# A helical minibinder against asparagine synthetase

The target is an asparagine synthetase from Gammaproteobacteria, possibly just one domain of it. The binding site runs across a helical surface onto neighboring loops and strands, mixing aromatic, polar and acidic side chains.

Target sequence: MSRVHYFLIPFLIQLAACQTLGEHTRAESLENILRSYEASIRWTSGQQAYNFLPPDHKDKEYKPVSKNIRVTHYEVVQGPTMLGEDKAIQTAVIQYVLQDSQILKEIIDKQEWRYDEEGEVWHLYSPVPTFN

The 89-residue binder meets this site with its second and third helices.

Starting binder: NLLEFIKSIEDEDEREFYNFLYYLLKPKYSKFRKKVKGMNDEEIEKLFRKKMKGQFPLFIEAAKELGIKDFTEEEIVKFYVKLVKEKEQ

Here is the predicted structure of the unmutated complex.
Amino acid sequence: MSRVHYFLIPFLIQLAACQTLGEHTRAESLENILRSYEASIRWTSGQQAYNFLPPDHKDKEYKPVSKNIRVTHYEVVQGPTMLGEDKAIQTAVIQYVLQDSQILKEIIDKQEWRYDEEGEVWHLYSPVPTFN
Amino acid sequence: NLLEFIKSIEDEDEREFYNFLYYLLKPKYSKFRKKVKGMNDEEIEKLFRKKMKGQFPLFIEAAKELGIKDFTEEEIVKFYVKLVKEKEQ
């Protein structure tokens, strides 16, 4: 009787440890990267968003962001939605102000993300939005 | 590890800022990752400062607006060196 109880307790402790390791799932990795991408849009007016592109896209797609642009709002309105294990999509609404005229503008940013198995990281495969 | 350090930060704005830096600066392709693993700290610092030339003020100003005290170019560089030398999980 008592020996059966002792075996069950250590087994349950090991199961809890395995569940903690699952917090590093591919979906959790995506969630963390999407928060960092949002911050790159909000805190650097998109200047640092190009760092999320695949390495072979980054230099070809880079565009300087005008100092006249200030991002005021970022809201995910759809997703993130996983498409299998290696793709995700989401849509964000981004509001920004032209500082010289105080004109408020809005863009819809449809994002595609792909998981790089070798790098173990998500990359942005849609364009970084241009703020005009 | 560096992620556990970030999770332990009490101030929410500071925690989110370091989380932003972590996922922004994490090496994103295997060839570059292999290159930096063979470098010492001084070589990594030199490479990163060259890559980031002119961009450090963006991060310093963002940290200042978030109330993060004494965040400097040296802090970003030290963070990057720890980040690229950290073993992947």

All structures here are models, and every verdict on binding is a prediction drawn from them, not a measurement. Each design is compared with the parent sequence, the best so far. Swapped residues always belong to the binder, and the partners they touch to the target.

## Around the target's Gln48 and Arg35

The first design changes Gln55 to Asp and Phe59 to Gln, both in helix 3. Gln55 hydrogen-bonds to Gln48, and Phe59 rests against it. Predicted affinity increases, and this becomes the parent sequence. The binder shifts, and both new side chains hydrogen-bond to Gln48. That amide may prefer polar partners, though neither swap can be credited alone.

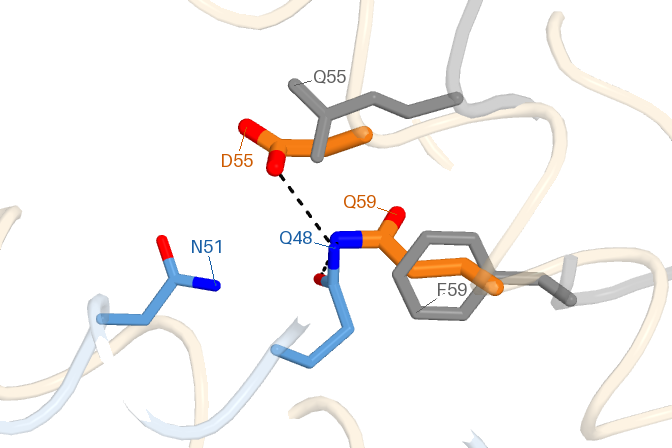
Gln55 to Asp and Phe59 to Gln near Gln48 and Asn51, with old side chains gray, new ones orange and target residues blue. Dashes in these pictures mark polar contacts in a single prediction; the text goes by what most predictions agree on, which may be fewer bonds.

Next come Glu16 to Leu, Asp55 to His and Leu58 to Thr. Glu16 forms a salt bridge with Arg35, Asp55 bonds to Gln48, and Leu58 lies against Gln47 and Gln48. The design ranks far worse and is dropped. No reliable binding mode emerges, perhaps because both contacts with Gln48 are disturbed at once.

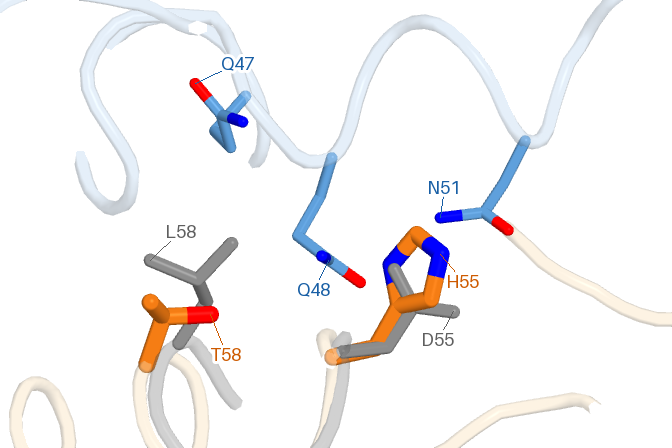
Leu58 to Thr and Asp55 to His, overlaid on the parent's pose near Gln47, Gln48 and Asn51.

Glu16 to Gln neutralizes the partner of Arg35, while Glu88 to Phe alters a helix 4 residue with no consistent target contact. The predicted effect is strongly negative, so the parent stays. The model cannot place the binder with confidence, leaving the responsible swap unclear.

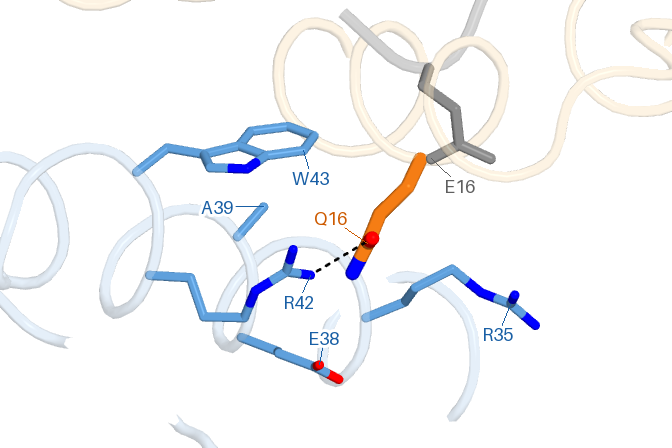
Glu16 to Gln beside Arg35, Ala39 and Trp43.

## The helical face from Asn32 to Trp43

In helix 2, Phe20 to Trp enlarges a ring lying over Ser36, Ala39, Ser40 and Trp43. With it comes Lys31 to Arg, at a contact with Pro55. The pair is computed to be favorable and is kept. Trp20 reaches Thr44 and Gln48 and adds hydrogen bonds to Ser40 and the Ser36 backbone, while Arg31 stays on Pro55. An indole, broad yet able to donate a hydrogen bond, plausibly suits this patch of small residues, although Arg31 may contribute.

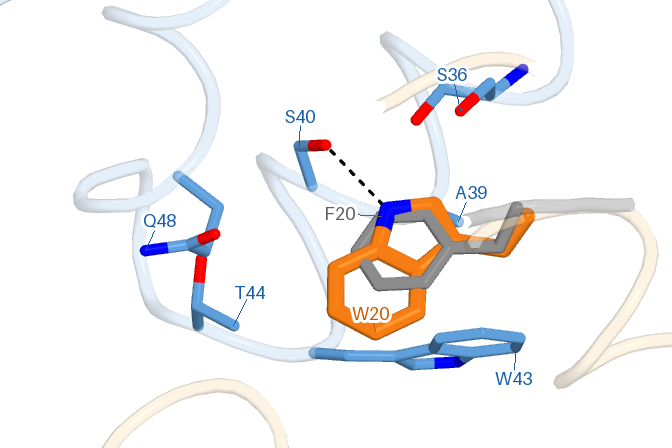
Phe20 to Trp among Ser36, Ala39, Ser40, Trp43, Thr44 and Gln48.

Tyr23 hydrogen-bonds to Asn32 and covers Ile33, and Lys34 pairs with Glu118. With Tyr23 to Lys and Lys34 to Ile, predicted affinity decreases sharply, and both are discarded. The docking becomes uncertain, which could reflect loss of the ring, the salt bridge or both.

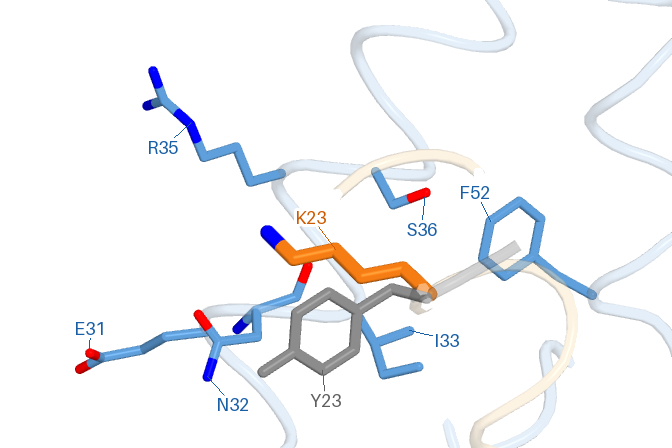
Tyr23 to Lys, overlaid on the parent's pose near Asn32, Ile33 and Ser36.

Leu66 to Arg is a lone swap at a helix 3 contact with Trp43. It ranks better and joins the parent sequence. Arg66 still leans on Trp43, and the binder's Pro27 now touches Ile33 and Phe52. Arginine can lay its positive charge against an aromatic ring, a possible reason for the gain.

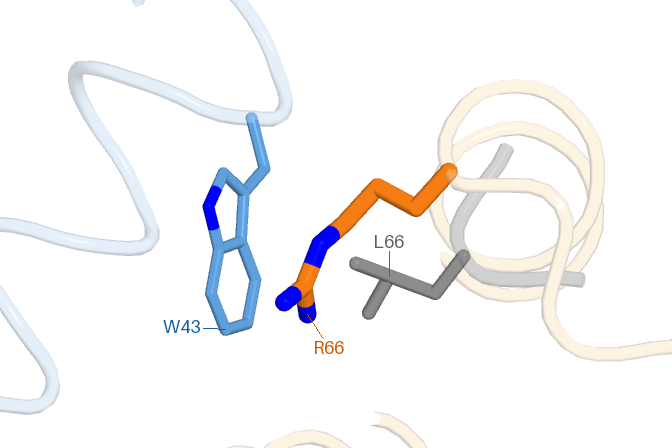
Leu66 to Arg next to Trp43.

Tyr23 to Leu replaces the hydrogen-bonding partner of Asn32, and Arg66 to Leu restores the original neighbor of Trp43. The combination is computed to be highly unfavorable and is set aside. No dependable pose is found. Since earlier designs dock with Leu66, suspicion falls mainly on losing the tyrosine's ring and hydroxyl.

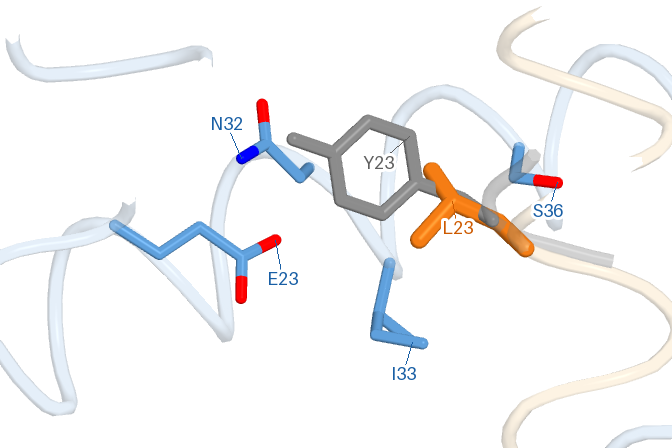
Tyr23 to Leu near Asn32, Ile33 and Ser36.

Ala62 to Gly removes a methyl group that only grazes Trp43 and Thr44. Predicted affinity decreases steeply, so alanine stays. Gly62 still brushes Trp43, and the contacts explain little. Glycine's flexibility may destabilize helix 3.

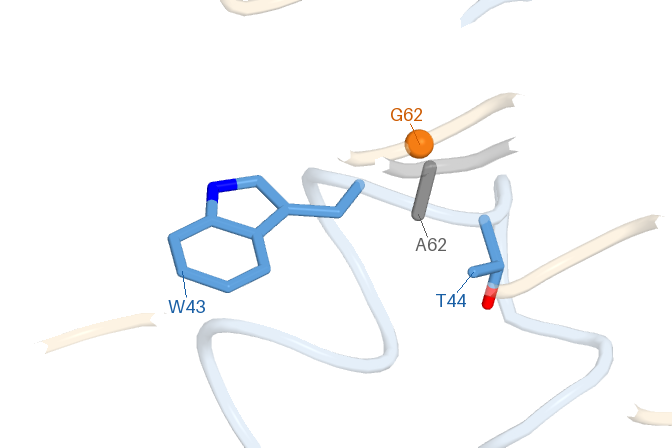
Ala62 to Gly beside Trp43 and Thr44.

## Between Phe52, Pro55 and the 116–123 segment

Arg31 to Pro alters the contact with Pro55, and Gln59 to Glu charges a hydrogen-bonding partner of Gln48. This design ranks much worse and is not retained. Its placement is unreliable. Proline may distort helix 2, and glutamate lacks glutamine's side-chain donor, but the two effects cannot be separated.

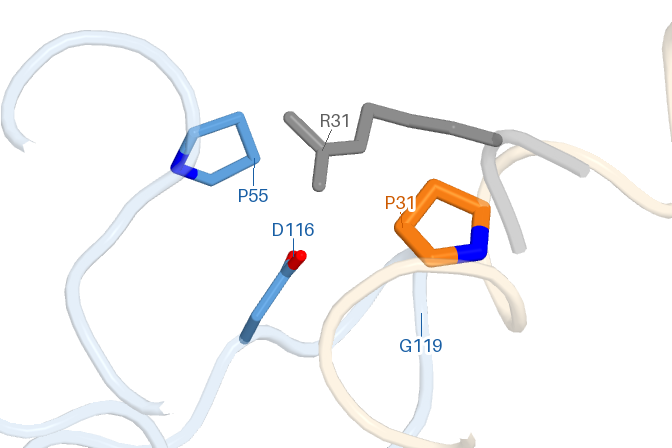
Arg31 to Pro near Pro55, Asp116 and Gly119.

Pro27 sits against Ile33, Phe52 and Val121, with a backbone hydrogen bond to His123. For Pro27 to Ser, the predicted effect is positive, and the swap is carried forward. Ser27 keeps Phe52 and His123 and bonds to the Trp122 backbone. Nearby, the binder's Lys28 gains a backbone bond to Asn51, and Arg31 a salt bridge to Asp116. Trading a rigid ring for a small hydroxyl probably lets this stretch settle against the target's main chain.

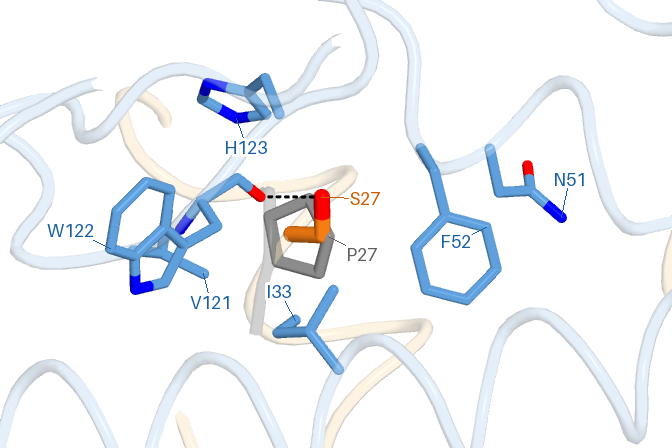
Pro27 to Ser among Ile33, Phe52, Val121, Trp122 and His123.

Three swaps follow together: Trp20 to Leu on the Ser36 patch, Ser27 to Phe beside Phe52 and Trp122, and Ser30 to Val at Gly119 and His123. Predicted affinity decreases greatly, and the parent stands. The binder moves, Leu20 touches only Ala39 and Ser40, and although Phe27 packs widely, the hydrogen bonds at all three positions vanish. Nonpolar bulk seems a poor substitute for them.

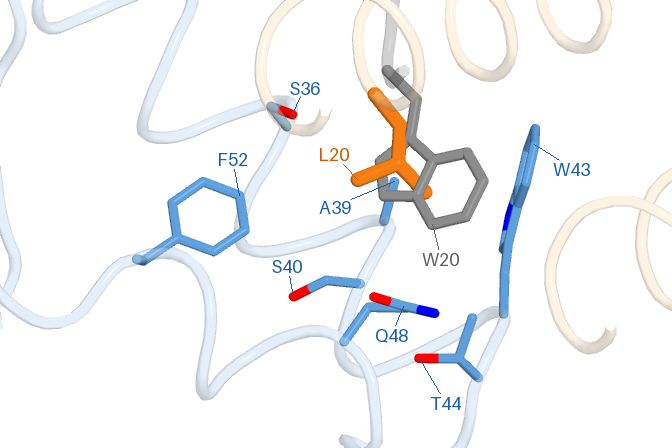
Trp20 to Leu against Ser36, Ala39, Ser40 and Trp43.

## The patch formed by Gln48, Asn51 and Phe52

Leu24 nestles against all three of these target residues. Leu24 to Ala comes with Asp55 to Leu, at the hydrogen bond to Gln48, and Glu16 to Gly, at a now marginal contact with Arg35 and Trp43. The set is computed to be very unfavorable and is dropped. Of the three partners, Ala24 keeps only Phe52, while Leu55 bonds to Gln48 only through backbone. An underfilled patch is one plausible cause, and another helical glycine may add to it.

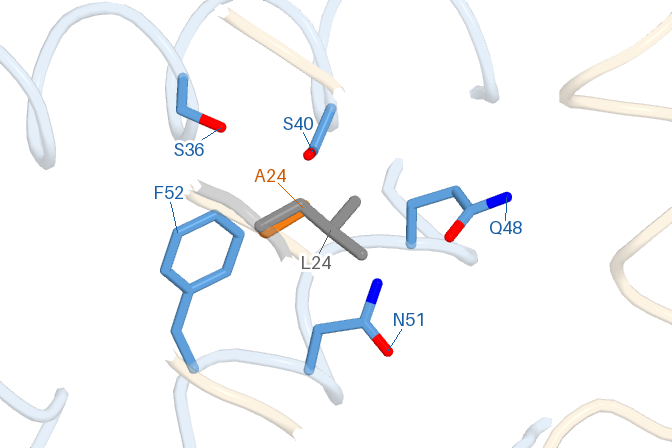
Leu24 to Ala facing Gln48, Asn51 and Phe52.

Leu24 to Glu brings a charge to the same patch, alongside Arg31 to Lys, where arginine touches Pro55 and pairs with Asp116 and Glu118. The design ranks far worse, leaving the parent unchanged. Glu24 bonds to Asn51 but loses Gln48, and Lys31 pairs with Asp56 instead. Burying a carboxylate beside Phe52 is probably costly, as may be the lost arginine pairings.

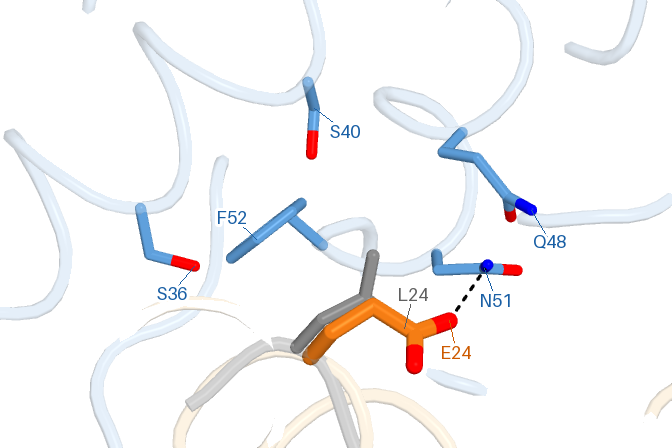
Leu24 to Glu near Gln48, Asn51 and Phe52.

Leu24 to Tyr puts a ring there, while Leu58 to Ala shortens the side chain on Gln47 and Gln48. The predicted effect is heavily negative, and neither is kept. Tyr24 retains all three partners, but Ala58 loses Gln47, and backbone bonds from the binder's Ser27 and Lys28 disappear. The ring may be too bulky, or the alanine too small.

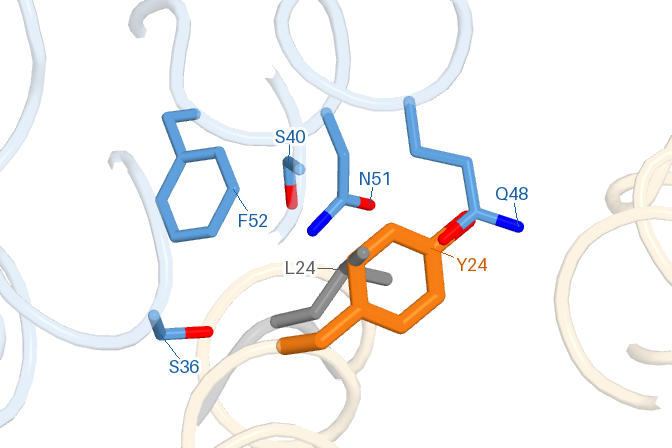
Leu24 to Tyr against Gln48, Asn51 and Phe52.

## The rim of the interface

Lys28 to Asn changes a residue bonded to Asn51, Ser30 to Ala one touching Gly119 and bonded to His123, and Gly54 to Glu one with no lasting contact. Predicted affinity increases, giving a new parent sequence. Asn28 still bonds to Asn51, Ala30 stays on Gly119, and Glu54 reaches Tyr62. The binder's Arg31 leaves Asp116 for the backbone of Tyr50 and Leu53. That rearrangement may help, as may removing a glycine from helix 3, but no swap is isolated.

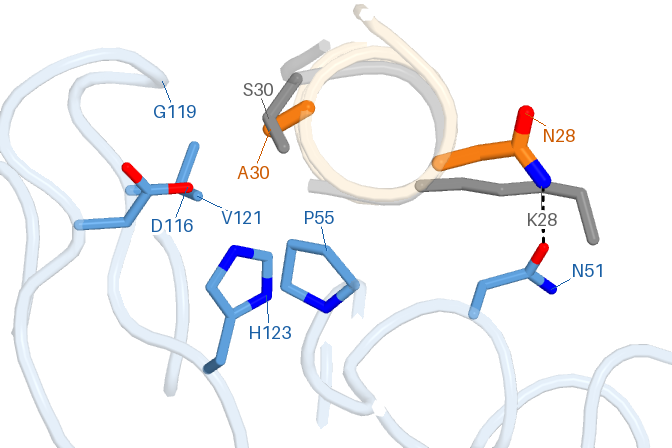
Ser30 to Ala and Lys28 to Asn near Asn51, Gly119 and His123.

Ala30 to Leu and Glu54 to Ile put larger or greasier groups against Gly119 and Tyr62, respectively. The pair is computed to be unfavorable and is left behind. Ile54 keeps Tyr62 and Leu30 adds Pro55, Asp116 and His123, yet the binder's Arg31, Phe32 and Asp55 each lose a contact. The extra bulk may displace these neighbors.

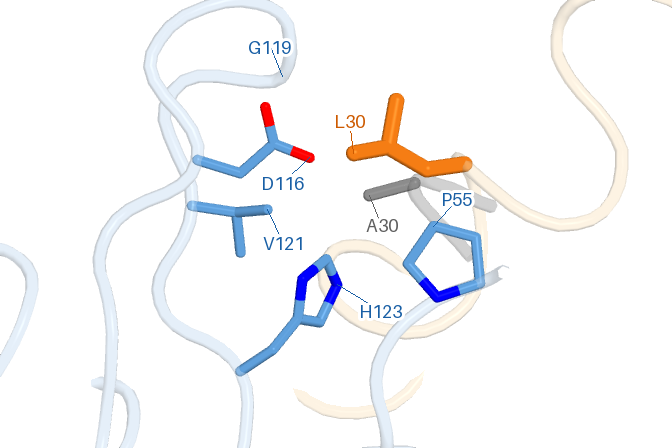
Ala30 to Leu among Pro55, Asp116, Gly119 and His123.

Glu16 to Ala trims a side chain that now only skims Trp43. Predicted affinity is essentially unchanged, and the parent is retained. Ala16 is just as peripheral, suggesting that the original salt bridge to Arg35 is dispensable in this pose.

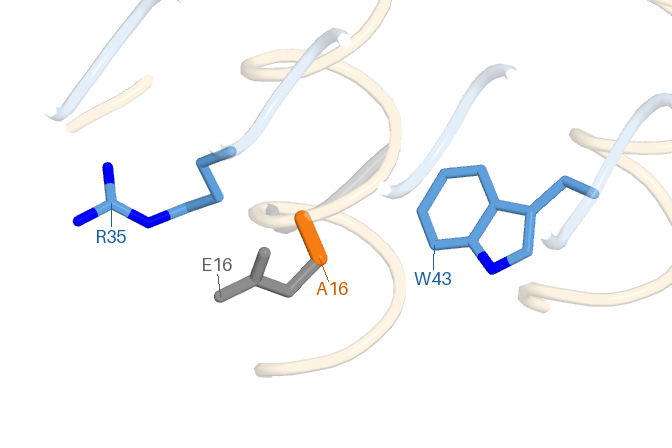
Glu16 to Ala near Arg35 and Trp43.

## What the target wants

The best design carries Trp20, Ser27, Asn28, Ala30, Arg31, Glu54, Asp55, Gln59 and Arg66. It ranks far better than the start, with a confidently modeled interface.

Final binder: NLLEFIKSIEDEDEREFYNWLYYLLKSNYARFRKKVKGMNDEEIEKLFRKKMKEDFPLQIEAAKERGIKDFTEEEIVKFYVKLVKEKEQ

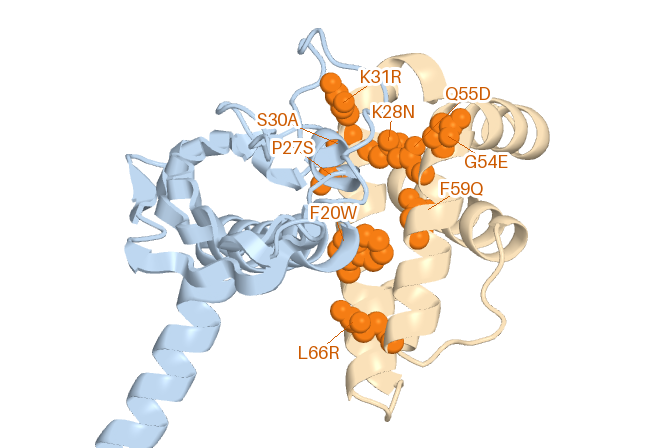
The final complex, target pale blue and binder pale orange, with side chains that differ from the start as orange spheres.

On the binder's helix 2, the predictions favor hydrogen-bonding aromatics: Trp20 over the target's Ser36 to Thr44, and Tyr23 at Asn32. They favor a medium aliphatic side chain at 24 against Phe52, small residues at 27 and 30, and arginine at 31 to reach the target's loop backbone. On helix 3, they favor polar partners for Gln48 at 55 and 59, leucine at 58 on Gln47, and arginine at 66 on Trp43. Only the preferences at 27, 62 and 66 rest on single swaps; the others come from combinations.

The predictions argue against glycine at 62 and, less directly, against proline at 31, a charged or resized residue at 24, and replacing hydrogen-bonding side chains with nonpolar bulk.